# Reading binder changes against a PIN domain-containing protein

The target is a PIN domain-containing protein from unclassified Candidatus Altiarchaeales.

Target sequence: MYCLDASVVVNAFMADEEGYEYSRKLLEKIRSKNIQIVVPQIILPEISAAIARKKDDENLAISLVKAFVKIPDIKLIHIDENLAMFAAEIAAKYRTRGADSLYIAVALTHKVTLITLDKEQKDRGNKILKVITPKEELSTDKLYKELVVKE

Starting binder: QEEEIKELIEENKELLEAIEELIENDGDDDDELDEMFDYLADFFAFITDTGDIEALQHFKKYLKKYYKKLKKKKKKNQ

Predicted complex (target, then binder):
Amino acid sequence: MYCLDASVVVNAFMADEEGYEYSRKLLEKIRSKNIQIVVPQIILPEISAAIARKKDDENLAISLVKAFVKIPDIKLIHIDENLAMFAAEIAAKYRTRGADSLYIAVALTHKVTLITLDKEQKDRGNKILKVITPKEELSTDKLYKELVVKE
Amino acid sequence: QEEEIKELIEENKELLEAIEELIENDGDDDDELDEMFDYLADFFAFITDTGDIEALQHFKKYLKKYYKKLKKKKKKNQ
């Protein structure tokens, strides 16, 4: 089970960005193997805004978001007062950004690894929990590690 | 609703095929266009597997826009 930052989902659909193949492969693994993911609901507007801004197209953004919520075993976590306050305490203690702190709070609450491409979230989050990139998560597979070496 | 999904899948497939033909008719091995097509094919597979009508409808609108952009680009290069 994973918690995914919006950066991972967005990068998987950005063919002109470095590392998109690893983000795409991780999403394919999650979908094909019915791996459970837990994410705060704020991920939806974050994905939509990022795609719409980068591709200058609302239809691609909406298409992605509509498909994303249909991933089997996706758990969209409601941001209630308890979760919001927990994220606020994390942000205050570790100087994480507001949205980043919500992902960290969800990952801590569900005792899962946070997967991100955001360097600041990764660096600060690793003081609290395991925070890794898609490439790092996939590198534990012996077959996939061989493919990475050839690149 | 199942029938509507099947129709949207077929329409998107036809649009992707038309885009592929437009890229291949350029006569050049354009790696960026080939990568973009592979990307769109993967995106199509992802949204098709979820079976969401709205995702398929929005993807169709995007593919129509992208096809028109490619067609205009080909005209300028001729």

All structures here are modeled, so every binding effect is predicted rather than measured.

## Variant 1

Does p.Asp52Trp + p.His58Leu + p.Phe59Asn enhance binding? The binder's loop residue Asp52 salt-bridges target Lys70. In helix 3, His58 hydrogen-bonds to target Asn59, and Phe59 touches target Leu60.

Prediction: No, it greatly reduces binding. No reliable pose emerges, perhaps because charge pairing, hydrogen bonding and nonpolar packing are disturbed together.

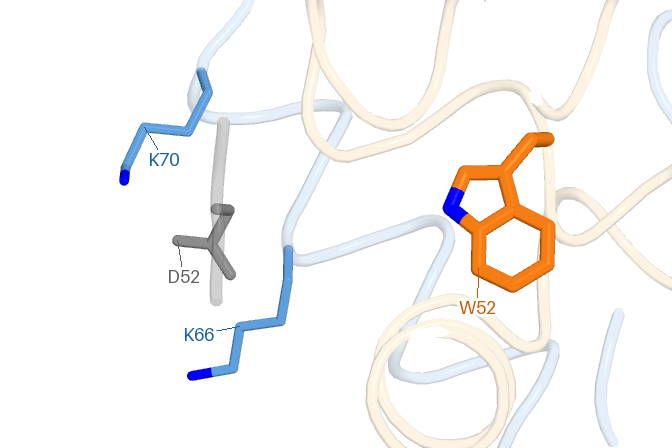
p.Asp52Trp overlaid on the earlier pose near Lys66 and Lys70, with the old side chain gray, the new orange and target residues blue. The close-ups each come from a single predicted structure, whose polar contacts are dashed; a bond that most other predictions lack is treated as absent in the text.

## Variant 2

Would p.Thr50Ser + p.Ala55His help or hurt? Thr50, in helix 2, touches target Ala67 and Lys70, while Ala55, in helix 3, nestles against target Ser63, Lys66 and Ala67.

Prediction: Hurt, badly. The binder cannot be placed with confidence. Histidine may be too bulky for alanine's niche.

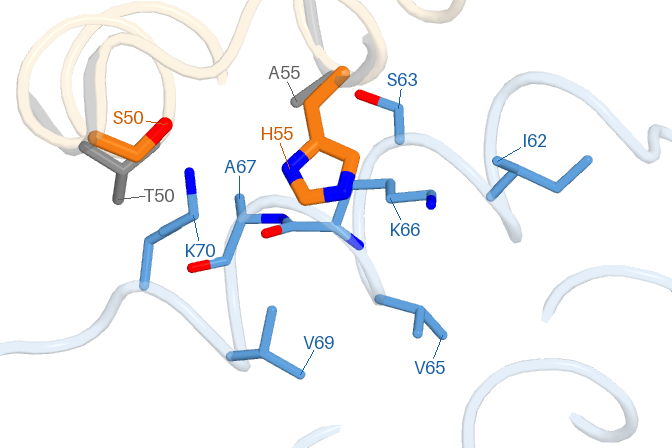
p.Ala55His + p.Thr50Ser overlaid on the earlier pose near target Ser63, Lys66, Ala67 and Lys70.

## Variant 3

With p.Phe46Leu + p.Tyr62Glu, is binding tightened or loosened? Phe46, in helix 2, meets target Phe13, Arg31, Leu64, Ala67 and Ile71. Tyr62, in helix 3, rests on target Asp57 and Leu60.

Prediction: Much loosened, by the look of it, with no dependable pose. Leucine may underfill the hydrophobic patch, and glutamate may repel target Asp57.

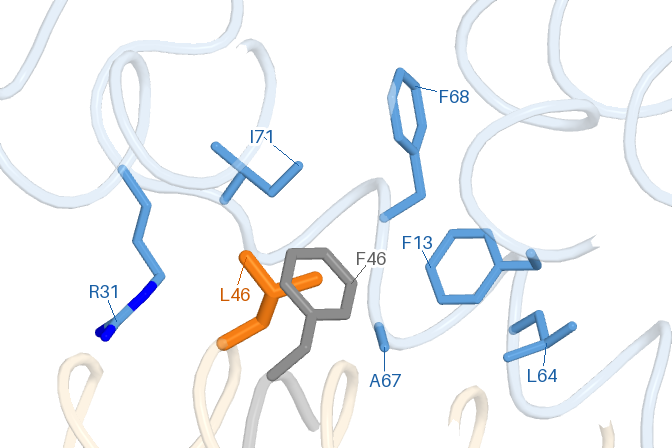
p.Phe46Leu among target Phe13, Leu64, Ala67 and Ile71.

## Variant 4

Does p.Asp42Phe + p.His58Phe enhance binding? Asp42, in helix 2, salt-bridges target Arg24, and His58 contacts target Asn59, Ile62 and Ser63.

Prediction: Yes, greatly, making this the best design so far. The pose shifts, with Phe42 against target Ala12, Phe13 and Arg24, and Phe58 against target Asn59 and Ser63. Burying the rings plausibly outweighs the lost polar bonds, though their contributions cannot be separated.

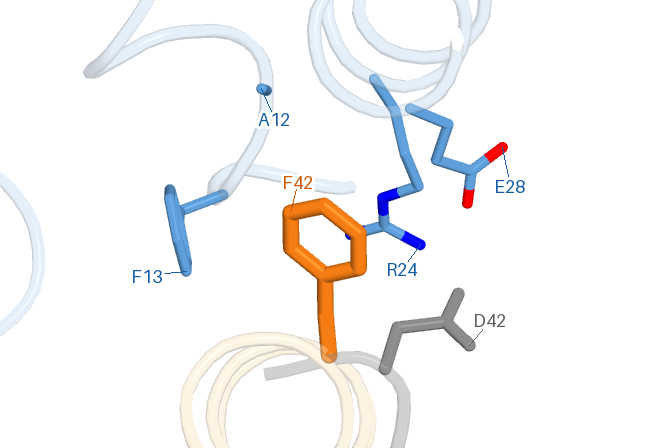
p.Asp42Phe beside target Ala12, Phe13, Arg24 and Glu28.

## Variant 5

Would p.Ile47Arg + p.Thr50Leu + p.Phe58Ser help or hurt? In helix 2, Ile47 now grazes target Ala67 and Thr50 has no lasting contact. Phe58 covers target Asn59 and Ser63.

Prediction: Hurt, severely. The model finds no convincing arrangement. Serine gives up the ring's surface, and arginine may sit poorly beside a nonpolar patch.

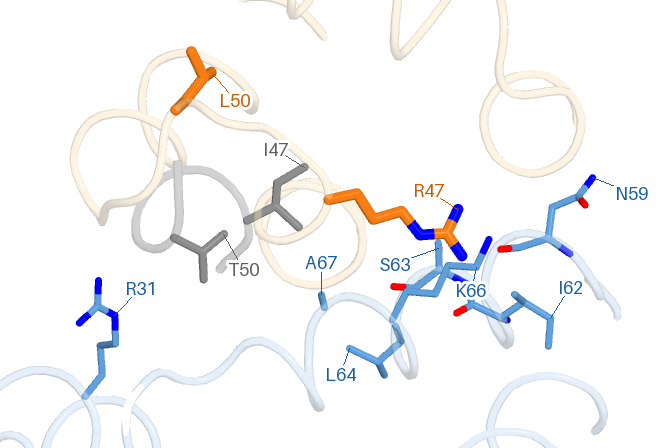
p.Ile47Arg + p.Thr50Leu overlaid on the earlier pose near target Ser63, Leu64 and Ala67.

## Variant 6

With p.Phe46Tyr + p.Tyr62Leu, is binding tightened or loosened? Phe46 lies among target Phe13, Leu64, Ala67, Phe68 and Ile71, and Tyr62 hydrogen-bonds to target Asp57.

Prediction: Sharply loosened, it appears, and the pose is uncertain. The changes may bury a hydroxyl among hydrophobic residues while removing one that has a partner.

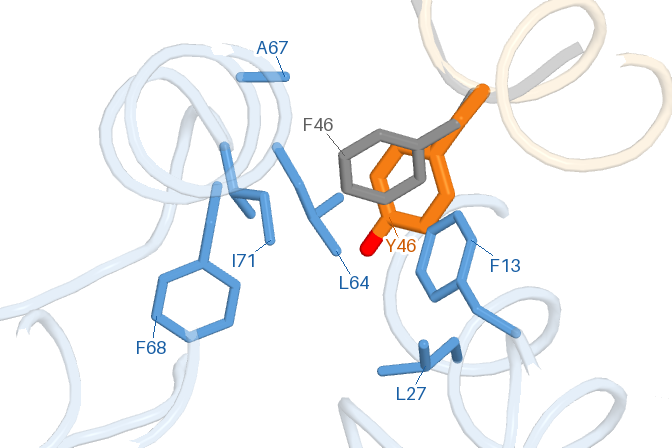
p.Phe46Tyr overlaid on the earlier pose among target Phe13, Leu27, Leu64 and Phe68.

## Variant 7

Does p.Phe43Tyr + p.Ile47Glu enhance binding? Phe43, in helix 2, contacts target Phe13, Ser63 and Leu64, while Ile47 only brushes target Ala67.

Prediction: No, binding falls steeply, leaving no trustworthy pose. Both changes add polar groups near hydrophobic surface, where shedding water is probably costly.

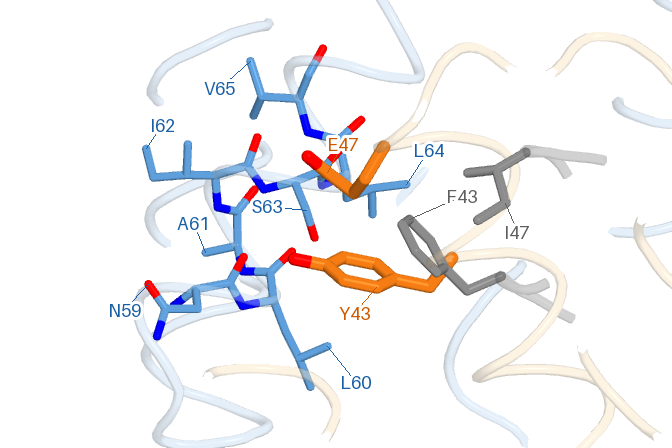
p.Phe43Tyr + p.Ile47Glu overlaid on the earlier pose near target Leu60, Ser63 and Leu64.

## Variant 8

Would p.Asp38Arg + p.Phe42Leu + p.Phe43Leu help or hurt? Asp38, in helix 2, salt-bridges target Arg24, and both phenylalanines touch target Phe13.

Prediction: Hurt, considerably. Arg38 loses the salt bridge, Leu42 trades target Ala12 for Tyr20, and Leu43 lets go of target Phe13. Poorer coverage around that ring may contribute.

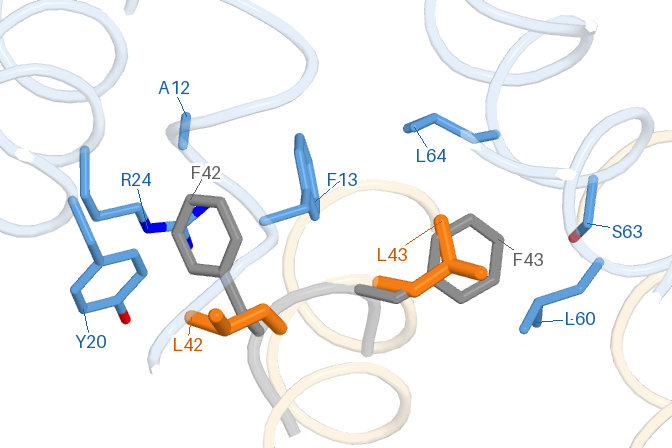
p.Phe42Leu + p.Phe43Leu near target Ala12, Phe13, Tyr20 and Leu64.

## Variant 9

With p.Glu35Arg + p.Phe42Asp + p.Phe43Ile, is binding tightened or loosened? Glu35, in helix 2, sits near the like-charged target Asp16, while Phe42 and Phe43 flank target Phe13.

Prediction: Greatly loosened, with no credible placement. Any charge relief from arginine seems insufficient to offset the other changes, which include undoing Phe42.

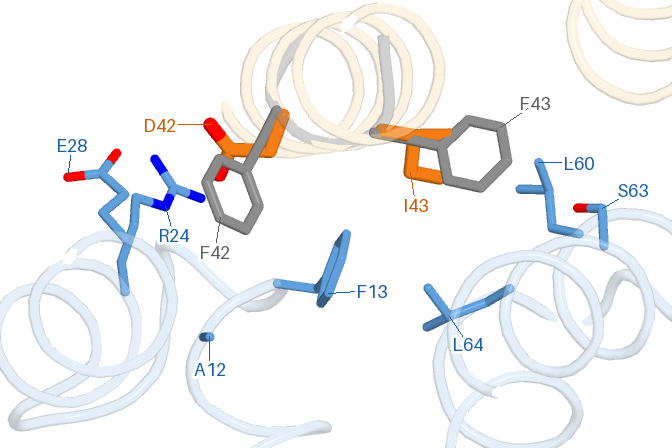
p.Phe42Asp + p.Phe43Ile overlaid on the earlier pose near target Phe13, Arg24 and Leu64.

## Variant 10

Does p.Asp28Val + p.Glu35Asp + p.Tyr39Asp enhance binding? Loop residue Asp28 makes no regular contact, Glu35 touches target Asp16, and Tyr39, in helix 2, meets target Phe13, Ile51, Lys55 and Leu60.

Prediction: Yes, and this becomes the best design so far. Asp39 salt-bridges target Arg24 and Lys55 and hydrogen-bonds to the backbone of target Ala15. Asp35 also reaches Ala15, while Val28 stays clear. A carboxylate between positive residues is the likeliest explanation, though it is not tested alone.

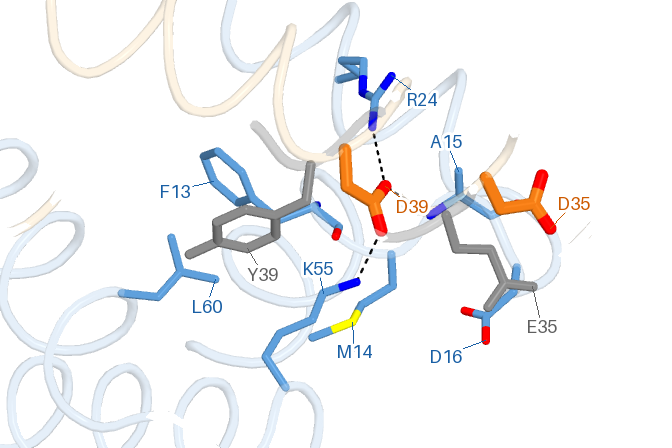
p.Tyr39Asp + p.Glu35Asp near target Ala15, Asp16, Arg24 and Lys55.

## Variant 11

Would p.Phe42Leu + p.Phe58Met help or hurt? Phe42 now spans target Ala12, Phe13, Arg24 and Glu28, and Phe58 spans target Asn59, Ile62, Ser63 and Lys66.

Prediction: Hurt, substantially. Met58 keeps the same partners, but Leu42 loses target Ala12 and Glu28, and binder Asp38 loses its bonds to target Tyr20 and Arg24. This suggests that a ring at 42 supports the surrounding interface.

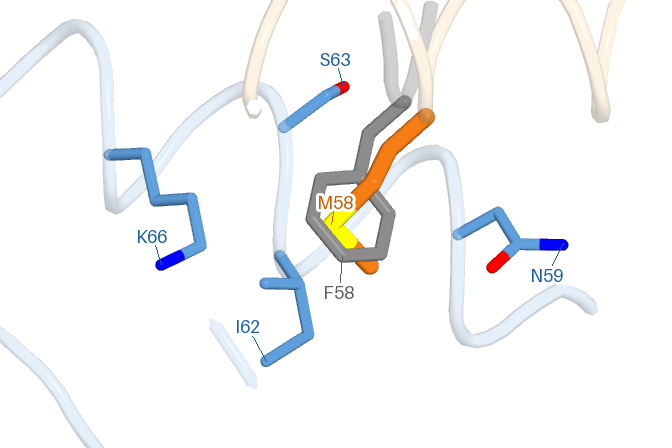
p.Phe58Met against target Asn59, Ile62, Ser63 and Lys66.

## Variant 12

With p.Met36Phe + p.Ala55Val, is binding tightened or loosened? Met36, in helix 2, touches target Lys55. The binder's Ala55 fits against target Ser63, Lys66 and Ala67.

Prediction: Markedly loosened, by the look of it. Phe36 adds target Leu60, but Val55 loses target Ser63 and Phe42 loses target Ala12. As with histidine, extra bulk at binder position 55 may disturb a close fit.

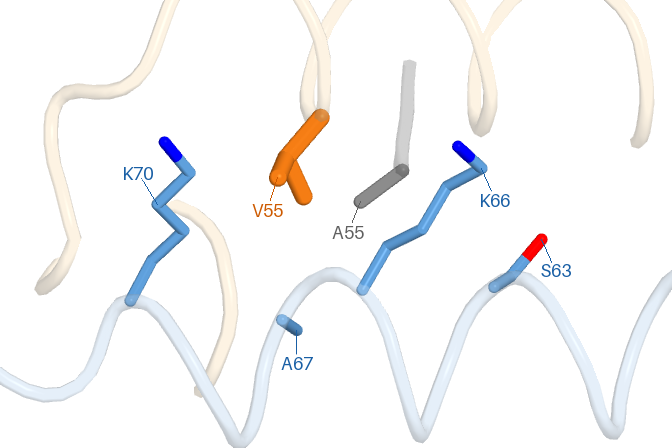
p.Ala55Val beside target Ser63, Lys66, Ala67 and Lys70.

## Variant 13

Does p.Phe46Glu + p.Asp49Gln enhance binding? Phe46 occupies the hydrophobic patch around target Phe13 and Phe68, and Asp49, in helix 2, salt-bridges target Arg31.

Prediction: No, it reduces binding. Gln49 still touches target Arg31, and Glu46 takes over the salt bridge but abandons target Leu64, Ala67, Phe68 and Ile71. The lost packing is the probable cost.

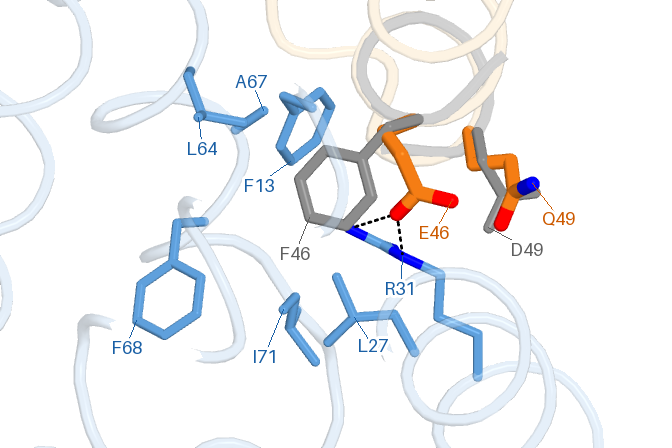
p.Phe46Glu + p.Asp49Gln near target Phe13, Arg31 and Phe68.

## Variant 14

Would p.Phe43Ala + p.Thr50Ser help or hurt? Phe43 contacts target Phe13, Ile51, Leu60 and Leu64, and Thr50 touches target Ala67 and Lys70.

Prediction: Help, so this is now the best design so far. Ala43 retains only target Phe13, and Ser50 keeps threonine's partners. Binder Ile47 reaches target Leu64, and Asp52 regains its salt bridge to target Lys70. Smaller side chains may let the helix settle better. Ser50's presence here also points to histidine as the problem in variant 2.

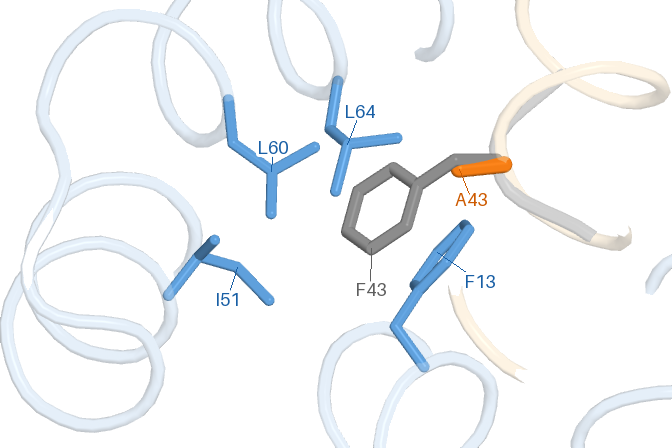
p.Phe43Ala near target Phe13, Ile51, Leu60 and Leu64.

## Variant 15

With p.Asp38Lys + p.Asn77Leu, is binding tightened or loosened? Asp38 touches target Ala15 and salt-bridges target Arg24. Asn77, ending helix 3, has no consistent contact.

Prediction: Seemingly neither, so the changes are not kept. Lys38 still touches target Ala15 and forms a backbone hydrogen bond with target Arg24, while Leu77 stays away. Binder Asp39 may already satisfy the arginine's charge.

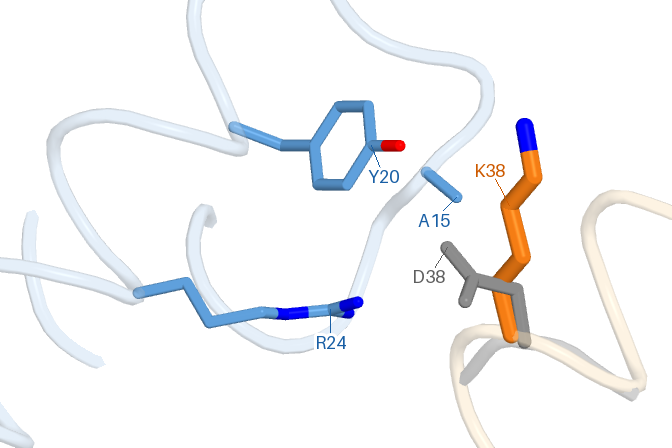
p.Asp38Lys near target Ala15, Tyr20 and Arg24.

## Variant 16

Does p.Asp38Lys + p.Asp49Gln + p.Lys61Ile enhance binding? The aspartates pair with target Arg24 and Arg31 respectively, and Lys61, in helix 3, touches target Asn59.

Prediction: No, binding is essentially unaltered, and the changes are dropped. Each new residue keeps its neighbors, though the salt bridges go. Those pairings appear dispensable, perhaps because water competes for them.

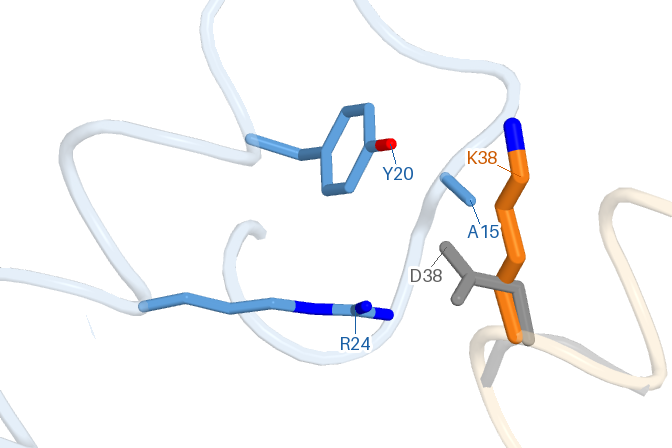
p.Asp38Lys beside target Ala15, Tyr20 and Arg24.

## Variant 17

Would p.Leu40Ile + p.Asp49Gln help or hurt? Leu40, in helix 2, has no persistent contact, and Asp49 pairs with target Arg31.

Prediction: Neither, really, and the best design so far stands. Ile40 stays off the target, while Gln49 replaces the salt bridge with a backbone hydrogen bond to target Arg31. This tolerance implicates p.Phe46Glu in variant 13.

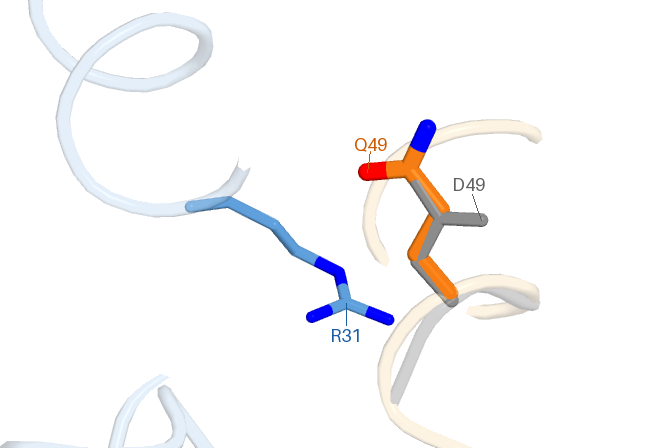
p.Asp49Gln beside target Arg31.

## What the predictions favor

Variant 14 is the best overall, predicted to bind far better than the start through a confidently modeled interface. It carries p.Asp28Val + p.Glu35Asp + p.Tyr39Asp + p.Asp42Phe + p.Phe43Ala + p.Thr50Ser + p.His58Phe.

Final binder: QEEEIKELIEENKELLEAIEELIENDGVDDDELDDMFDDLAFAFAFITDSGDIEALQFFKKYLKKYYKKLKKKKKKNQ

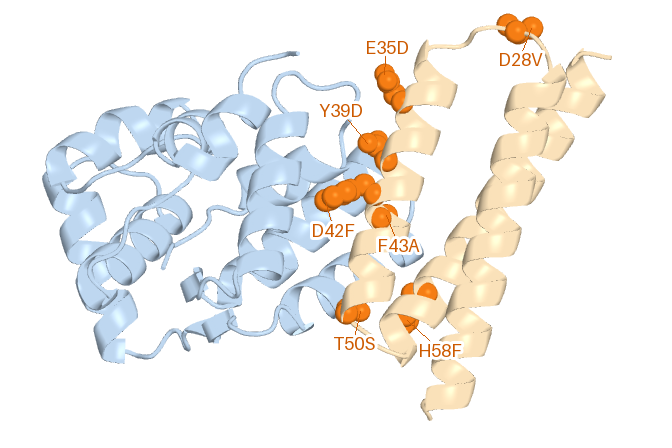
The final complex, with the target pale blue, the binder pale orange and side chains that differ from the start as orange spheres.

Because the changes come in groups, preferences at single positions are inferences. The predictions favor phenylalanine at binder positions 42 and 46, covering the hydrophobic surface around target Phe13, and at 58, along the target helix bearing Ile62 and Ser63. They favor aspartate at 39, between target Arg24 and Lys55, and small residues at 43, 50 and 55. Ile47 and Tyr62 are worth keeping, both touching target leucines. The salt bridges from binder positions 38 and 49 look optional.

The predictions argue against trading those rings for smaller side chains, enlarging Ala55, or putting polar or charged groups at 46 and 47.